User: Which surface of this Nocardiopsis ArsR/SmtB family transcription factor does the minibinder cover?

Target: MDRTHLDERSDEAVSGRPSSPGAEPAYSPERADDIASLLKAAADPTRLRLLHAIATAPGGQAYVQDLVATLEVSQPTASHHLRKLLDAGLLERRREGKRSWYSLSTDRGSALRDLLGLSDTST

Starting binder: NDLEEIKEQLKEVKKRVKKLEKKFKKAKKADDFEKVEDAAEDLLFEADILYDFVYDKITNSKLIKEFDKFLAEKEEELKFVKTVAKARAQ

Predicted starting complex, target first:
């Protein structure tokens, strides 16, 4: 008989971790670079407006033509910034039938939404 | 109407591709090629958005095929420019 909850420790043998560690690992240079690149990608007034419009859209996703109309920017301008946000991993694009939808990515986009306070469901 | 808006956007894409190809021919420095590559990426992305617009708004299958073919031709031209510009920007 095995009690699997008692044996879930096999990944704990990741070894090398001292049994009495001195301190938690410092914020890694790689993590700092990643977050900085994320913030640099979002640091643009038009991009912030796009992120907000997408985050507050019904269902958390938006069609590009609605974004163009809402922000009153040209389609080339909207396209440019959407591409930069996609390249940075802040957005996801999904093609469903004859439409493409943009939403905040579940990892980097959600983190940025929370950081910037882009939720507006308060009344 | 939507058809006229799509036609106008397709004409604008054609003009911008032509201008980009001129810039590509004149490019000499790595910075020039980086700008050409970035502009090609913008146009490729815009072409994808126009595919969405065509398929969302146009119901005539003959027109969809014509616009799809036009966009595919421009994407092929842009992919070539992007690839070469990326290599020369190194």
């Amino acid at each position: 008989m095995d009690r699997t909850h008692l044996d879930e420790r096999s990944d704990e043998a990741v070894s090398g971790r001292p049994s009495s560690p001195g301190a938690e690992p410092a914020y890694s240079p790689e993590r700092a670079d990643d977050i900085a690149s994320l913030l640099k990608a979002a640091a643009d007034p038009t991009r912030l407006r796009l992120l907000h419009a997408i985050a507050t859209a019904p269902g958390g996703q938006a069609y590009v033509q609605d974004l163009v109309a809402t922000l009153e920017v040209s389609q080339p301008t909207a396209s440019h910034h959407l591409r930069k946000l996609l390249d940075a991993g802040l957005l996801e694009r999904r093609r469903e039938g004859k439409r493409s939808w943009y939403s905040l990515s579940t990892d980097r986009g959600s983190a940025l939404r929370d950081l910037l306070g882009l939720s507006d469901t308060s009344t | 109407n939507d058809l006229e808006e799509i036609k106008e956007q397709l004409k604008e894409v054609k003009k911008r591709v032509k201008k980009l190809e001129k810039k590509f021919k004149k490019a000499k420095k790595a910075d020039d090629f980086e700008k050409v590559e970035d502009a090609a990426e913008d146009l490729l992305f815009e072409a994808d958005i126009l595919y969405d617009f065509v398929y969302d708004k146009i119901t005539n299958s003959k027109l969809i095929k014509e616009f799809d073919k036009f966009l595919a031709e421009k994407e092929e031209e842009l992919k070539f420019v992007k690839t070469v510009a990326k290599a020369r920007a190194q």

Model: The site spans helices, strands and a loop, mixing hydrophobic side chains with polar and basic ones. Every structure and outcome here is computed, and none reflects a measured affinity.

User: What comes of mutating the binder's glutamate 41 to tyrosine and phenylalanine 45 to histidine?

Model: The variant underperforms in silico. Neither it nor the starting design docks with confidence, so contacts cannot explain why.

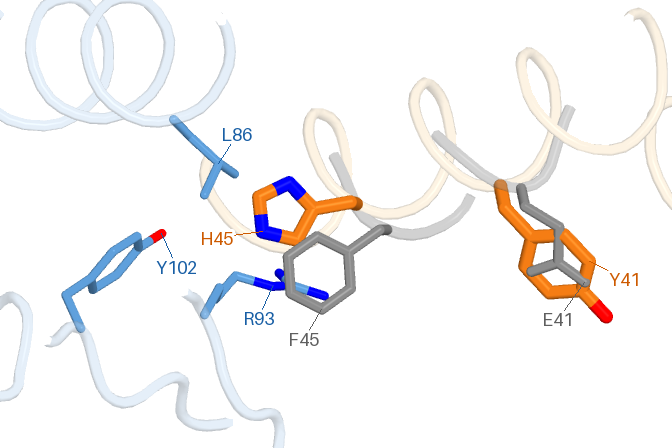
Phenylalanine 45 to histidine and glutamate 41 to tyrosine, old binder overlaid on the new pose, with old side chains gray, new ones orange and target Leu86, Arg93 and Tyr102 blue. The close-ups each come from a single predicted structure, whose polar contacts are dashed; the discussion ignores those that don't recur across predictions.

User: And aspartate 38 to glutamate, glutamate 41 to tyrosine and phenylalanine 45 to tryptophan?

Model: These are predicted to weaken binding, again with no reliable placement to interpret. The start remains the incumbent, the design that new mutations build on.

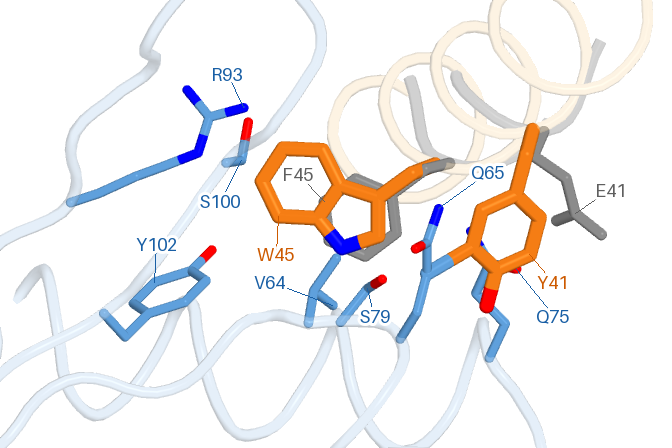
Phenylalanine 45 to tryptophan and glutamate 41 to tyrosine, old binder overlaid on the new pose, with target Ser79, Arg93 and Tyr102.

User: What about aspartate 42 to alanine, aspartate 48 to glutamine and tyrosine 51 to glutamate?

Model: The set is predicted to be tolerated, leaving things about level. Docking stays uncertain, and the mutations are dropped.

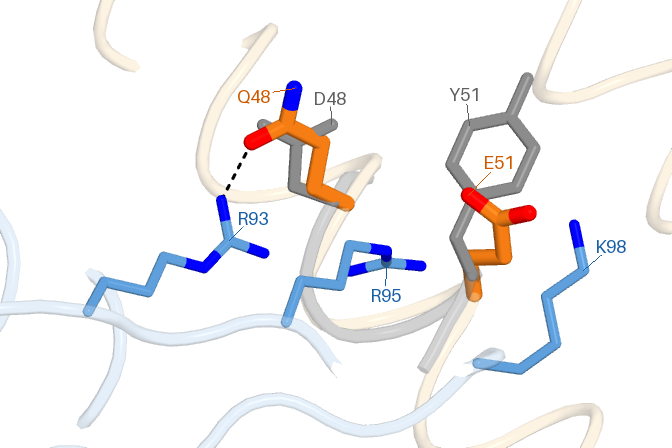
Aspartate 48 to glutamine and tyrosine 51 to glutamate, with target Arg93, Arg95 and Lys98.

User: Glutamate 37 to lysine with phenylalanine 45 to isoleucine?

Model: The modelled interface improves, making this the incumbent. A credible pose appears, with Ile45 on the binder's second helix resting against target Ser79, Leu82 and Arg83. A compact branched side chain may fit there better than a ring. Binder Lys37 makes no consistent contact, though neither mutation is tested alone.

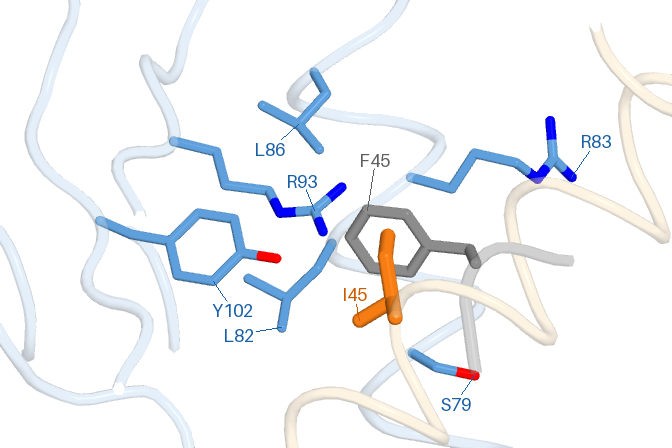
Phenylalanine 45 to isoleucine, with target Ser79, Leu82 and Arg83.

User: How do isoleucine 49 to methionine and glutamate 75 to tyrosine fare?

Model: They are predicted to be very damaging, and the pose becomes uncertain. In the incumbent, Ile49 nestles against target Val64, Val68 and Gln75, while Glu75 on the third helix forms a salt bridge with target Arg95. Methionine changes the shape and tyrosine removes the charge; either could matter.

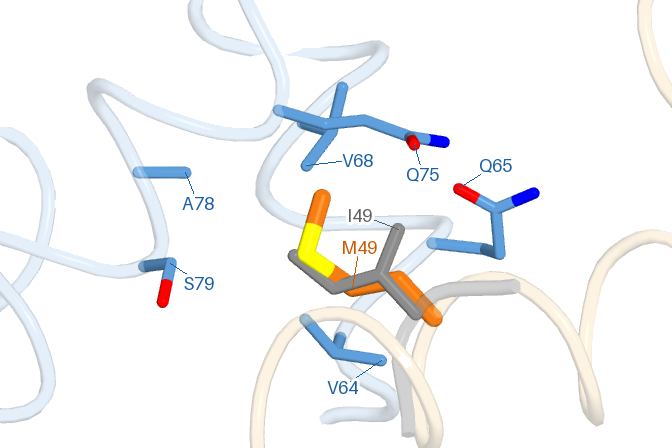
Isoleucine 49 to methionine, with target Val64, Val68 and Gln75.

User: Isoleucine 45 to valine and glutamate 75 to methionine?

Model: The modelled interaction gets much weaker, with no dependable docking. Valine may underfill the space beside target Leu82, and methionine cannot keep the salt bridge to target Arg95.

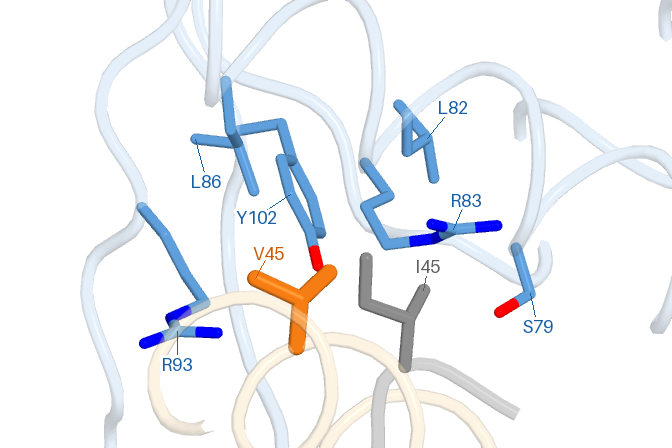
Isoleucine 45 to valine, with target Ser79, Leu82 and Arg83.

User: What of glutamine 9 to valine and glutamate 75 to asparagine?

Model: This pair underperforms badly in silico and cannot be placed reliably. Gln9, on the binder's first helix, hydrogen-bonds to target Gln75 in the incumbent. Valine's side chain cannot do that, and asparagine lacks the charge to pair with target Arg95.

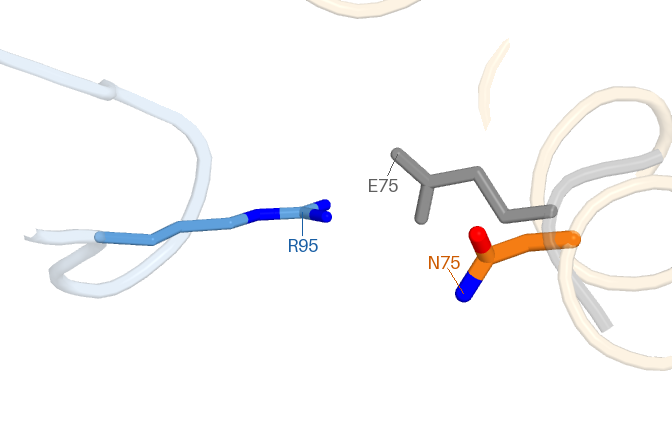
Glutamate 75 to asparagine, overlaid on the earlier pose, with target Arg95.

User: Glutamate 46 to proline plus aspartate 48 to asparagine?

Model: The modelled interface deteriorates sharply, leaving no trustworthy pose. The incumbent's Glu46 lies against target Gln75, Pro76 and Ser79, and its Asp48 bridges to target Arg93 and Arg95. Proline may distort the helix, while asparagine gives up the charge those arginines attract.

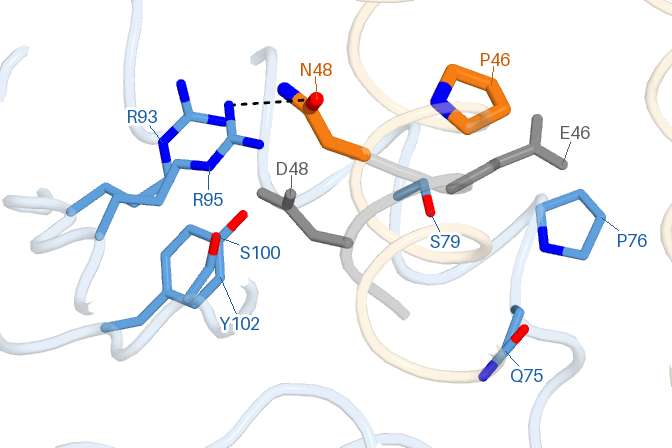
Aspartate 48 to asparagine and glutamate 46 to proline, with target Pro76, Arg93 and Arg95.

User: And glutamine 9 to asparagine with isoleucine 49 to glutamate?

Model: Binding is predicted to weaken, and the placement turns doubtful. A charge beside target Val64 and Val68 is plausibly costly, although shortening binder residue 9 could also break its hydrogen bond to target Gln75.

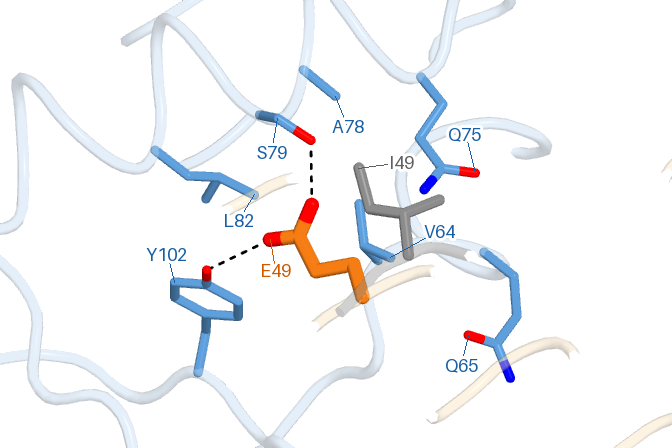
Isoleucine 49 to glutamate, with target Val64, Gln75 and Ala78.

User: Lysine 37 to isoleucine, glutamate 41 to lysine and isoleucine 49 to valine?

Model: Together they are predicted to be severely damaging, and no clear pose remains. Binder Glu41 sits against target Arg83 and near target Asp87, so lysine might trade one repulsion for another. Valine may also loosen the packing on target Val64 and Val68.

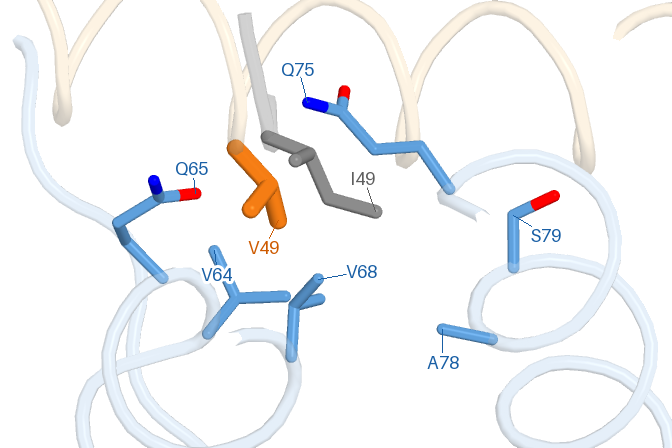
Isoleucine 49 to valine, overlaid on the earlier pose, with target Val64, Val68 and Gln75.

User: What about aspartate 52 to serine and alanine 72 to glutamate?

Model: This variant outperforms the incumbent in silico and replaces it. Binder Asp52 touches target Val64, hydrogen-bonds to the Gln65 backbone and pairs with Arg99; serine keeps only a contact with Gln65. Binder Glu72, unlike the alanine, grazes target Lys98. Meanwhile, binder Ile49 reaches target Ser79, and binder Phe53 meets target Val68 and Gln75. The smaller serine may let the helix settle closer.

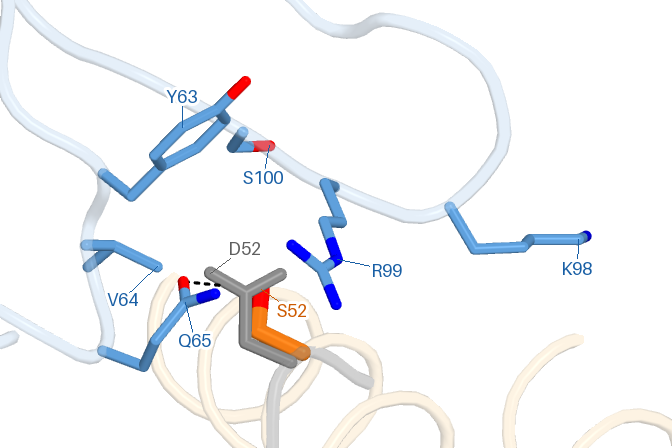
Aspartate 52 to serine, with target Val64, Gln65 and Arg99.

User: Tyrosine 51 to phenylalanine, glutamate 72 to isoleucine and glutamate 75 to serine?

Model: The modelled interaction gets weaker. Binder positions 51 and 72 keep their contacts with target Lys98, but Ser75 loses the salt bridge to target Arg95. That loss is the likeliest cause, though it is not isolated.

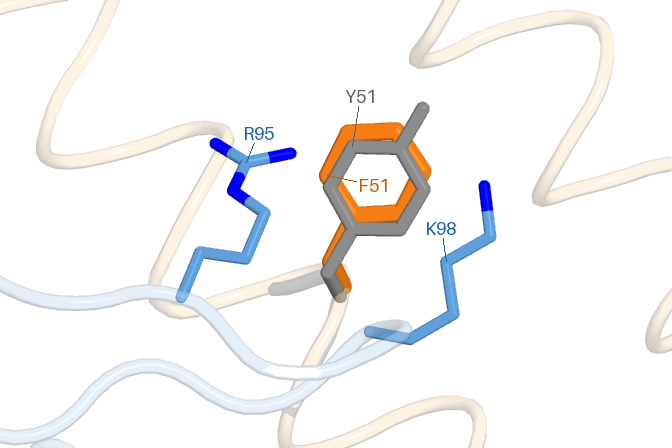
Tyrosine 51 to phenylalanine, with target Arg95 and Lys98.

User: How about glutamate 41 to aspartate, isoleucine 45 to valine and aspartate 68 to tyrosine?

Model: These are predicted to weaken binding greatly, and docking becomes unreliable. Both side chains against target Arg83 shrink, and tyrosine removes the third-helix charge that pairs with target Lys98.

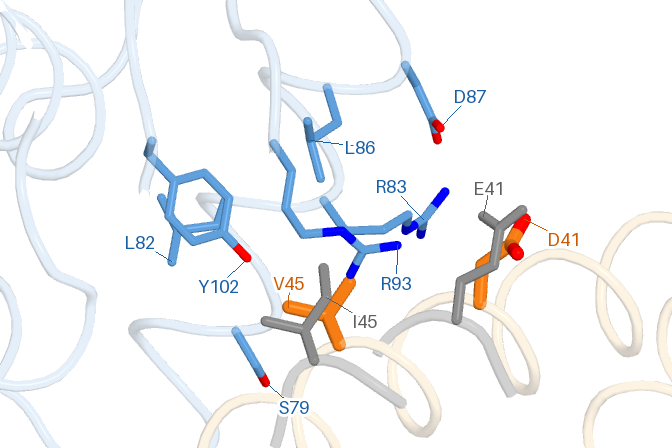
Isoleucine 45 to valine and glutamate 41 to aspartate, with target Leu82, Arg83 and Asp87.

User: Glutamate 41 to glutamine, glutamate 46 to aspartate and aspartate 68 to histidine?

Model: In silico, the variant underperforms by a wide margin and lacks a convincing pose. Any relief of repulsion from target Asp87 may be outweighed by a shorter reach toward target Pro76 or the loss of the acid facing target Lys98.

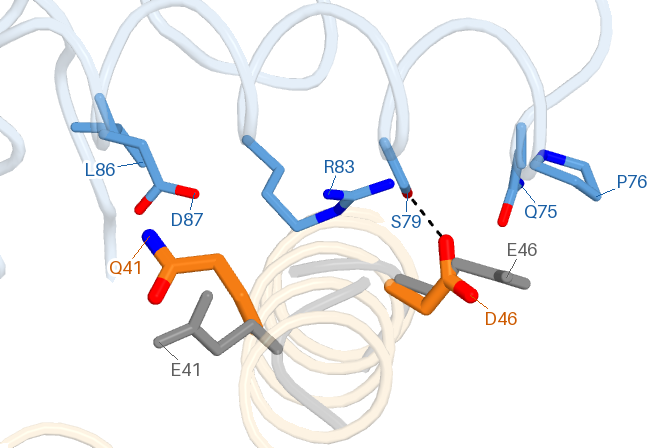
Glutamate 46 to aspartate and glutamate 41 to glutamine, with target Pro76, Arg83 and Asp87.

User: And aspartate 42 to tyrosine, glutamate 46 to leucine and aspartate 56 to glutamate?

Model: The modelled interface deteriorates steeply. Binder Tyr42 touches target Pro76, Ser79 and His80, but forfeits aspartate's hydrogen bond to His80 and salt bridge with Arg83. Binder Leu46 still meets target Gln75 and Pro76, and binder Glu56 still pairs with target Arg99, so position 42 is the main suspect.

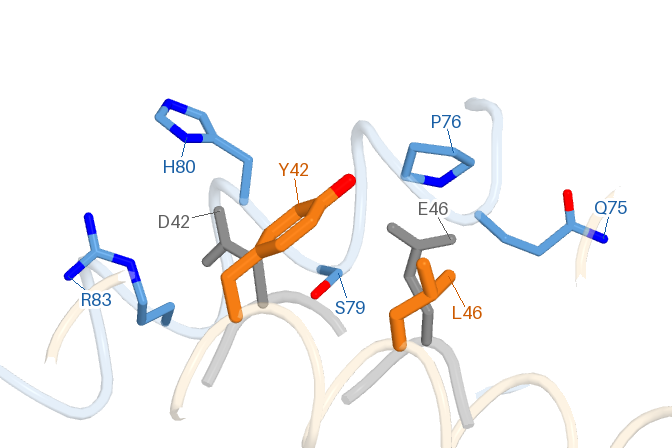
Aspartate 42 to tyrosine and glutamate 46 to leucine, with target Pro76, His80 and Arg83.

User: Glutamine 9 to asparagine, aspartate 38 to glutamate and aspartate 56 to serine?

Model: The combination is predicted to be advantageous and is kept. Binder Asn9 touches target Gln75 without the former hydrogen bond. Binder Glu38 stays against target Arg83, losing its salt bridge and backbone hydrogen bond but escaping the like charge of target Asp87. Binder Ser56 exchanges a bridge to target Arg99 for contact with Gln65. Elsewhere, binder Ser52 gains a hydrogen bond to the target's Ser100 backbone, and binder Tyr55 meets target Arg99. Those gains may outweigh the losses.

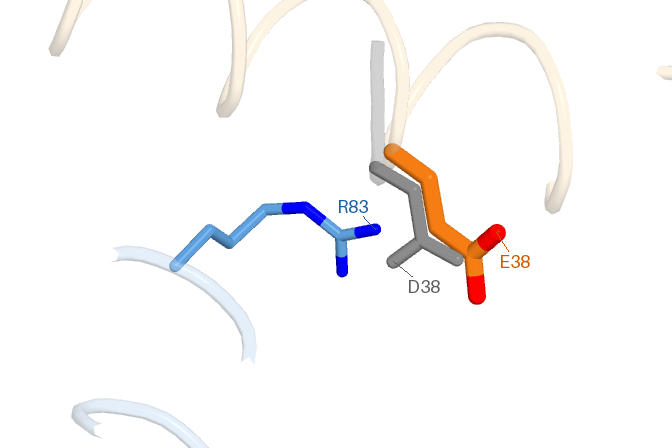
Aspartate 38 to glutamate, with target Arg83.

User: Which design is best overall?

Model: That latest variant, which far outperforms the start in silico and has a confidently modelled interface. It carries the new residues Asn9, Lys37, Glu38, Ile45, Ser52, Ser56 and Glu72.

Final binder: NDLEEIKENLKEVKKRVKKLEKKFKKAKKADDFEKVKEAAEDLLIEADILYSFVYSKITNSKLIKEFDKFLEEKEEELKFVKTVAKARAQ

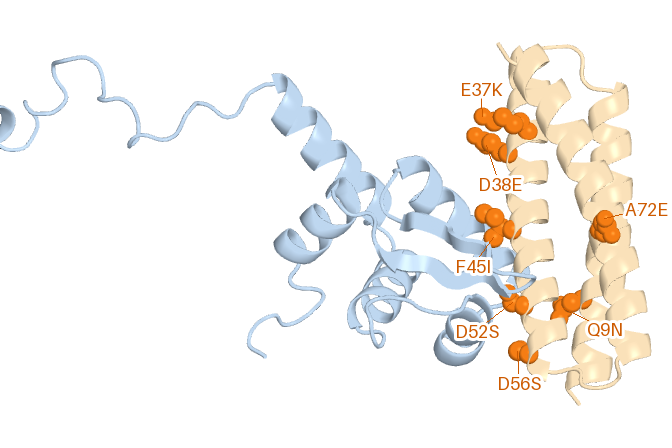
The final complex, target pale blue and binder pale orange, with side chains that differ from the start as orange spheres.

User: What does this target want from a binder?

Model: The predictions favor a helix with a hydrophobic middle and well-placed acids, though grouped mutations make each preference an inference. Isoleucines at binder positions 45 and 49 cover target Leu82, Val64 and Val68, supported by binder Phe53. Binder Asp42 engages target His80 and Arg83, binder Asp48 pairs with target Arg93 and Arg95, and binder Glu75 and Asp68 reach target Arg95 and Lys98, respectively. Small serines at 52 and 56 appear to suit the edge by target Gln65, even at the cost of salt bridges.

The predictions argue against aromatics or valine at 45, reshaping or charging 49, proline within the interface helix, a bulky ring at 42, and removing the acids at 48, 68 or 75 from the docked design.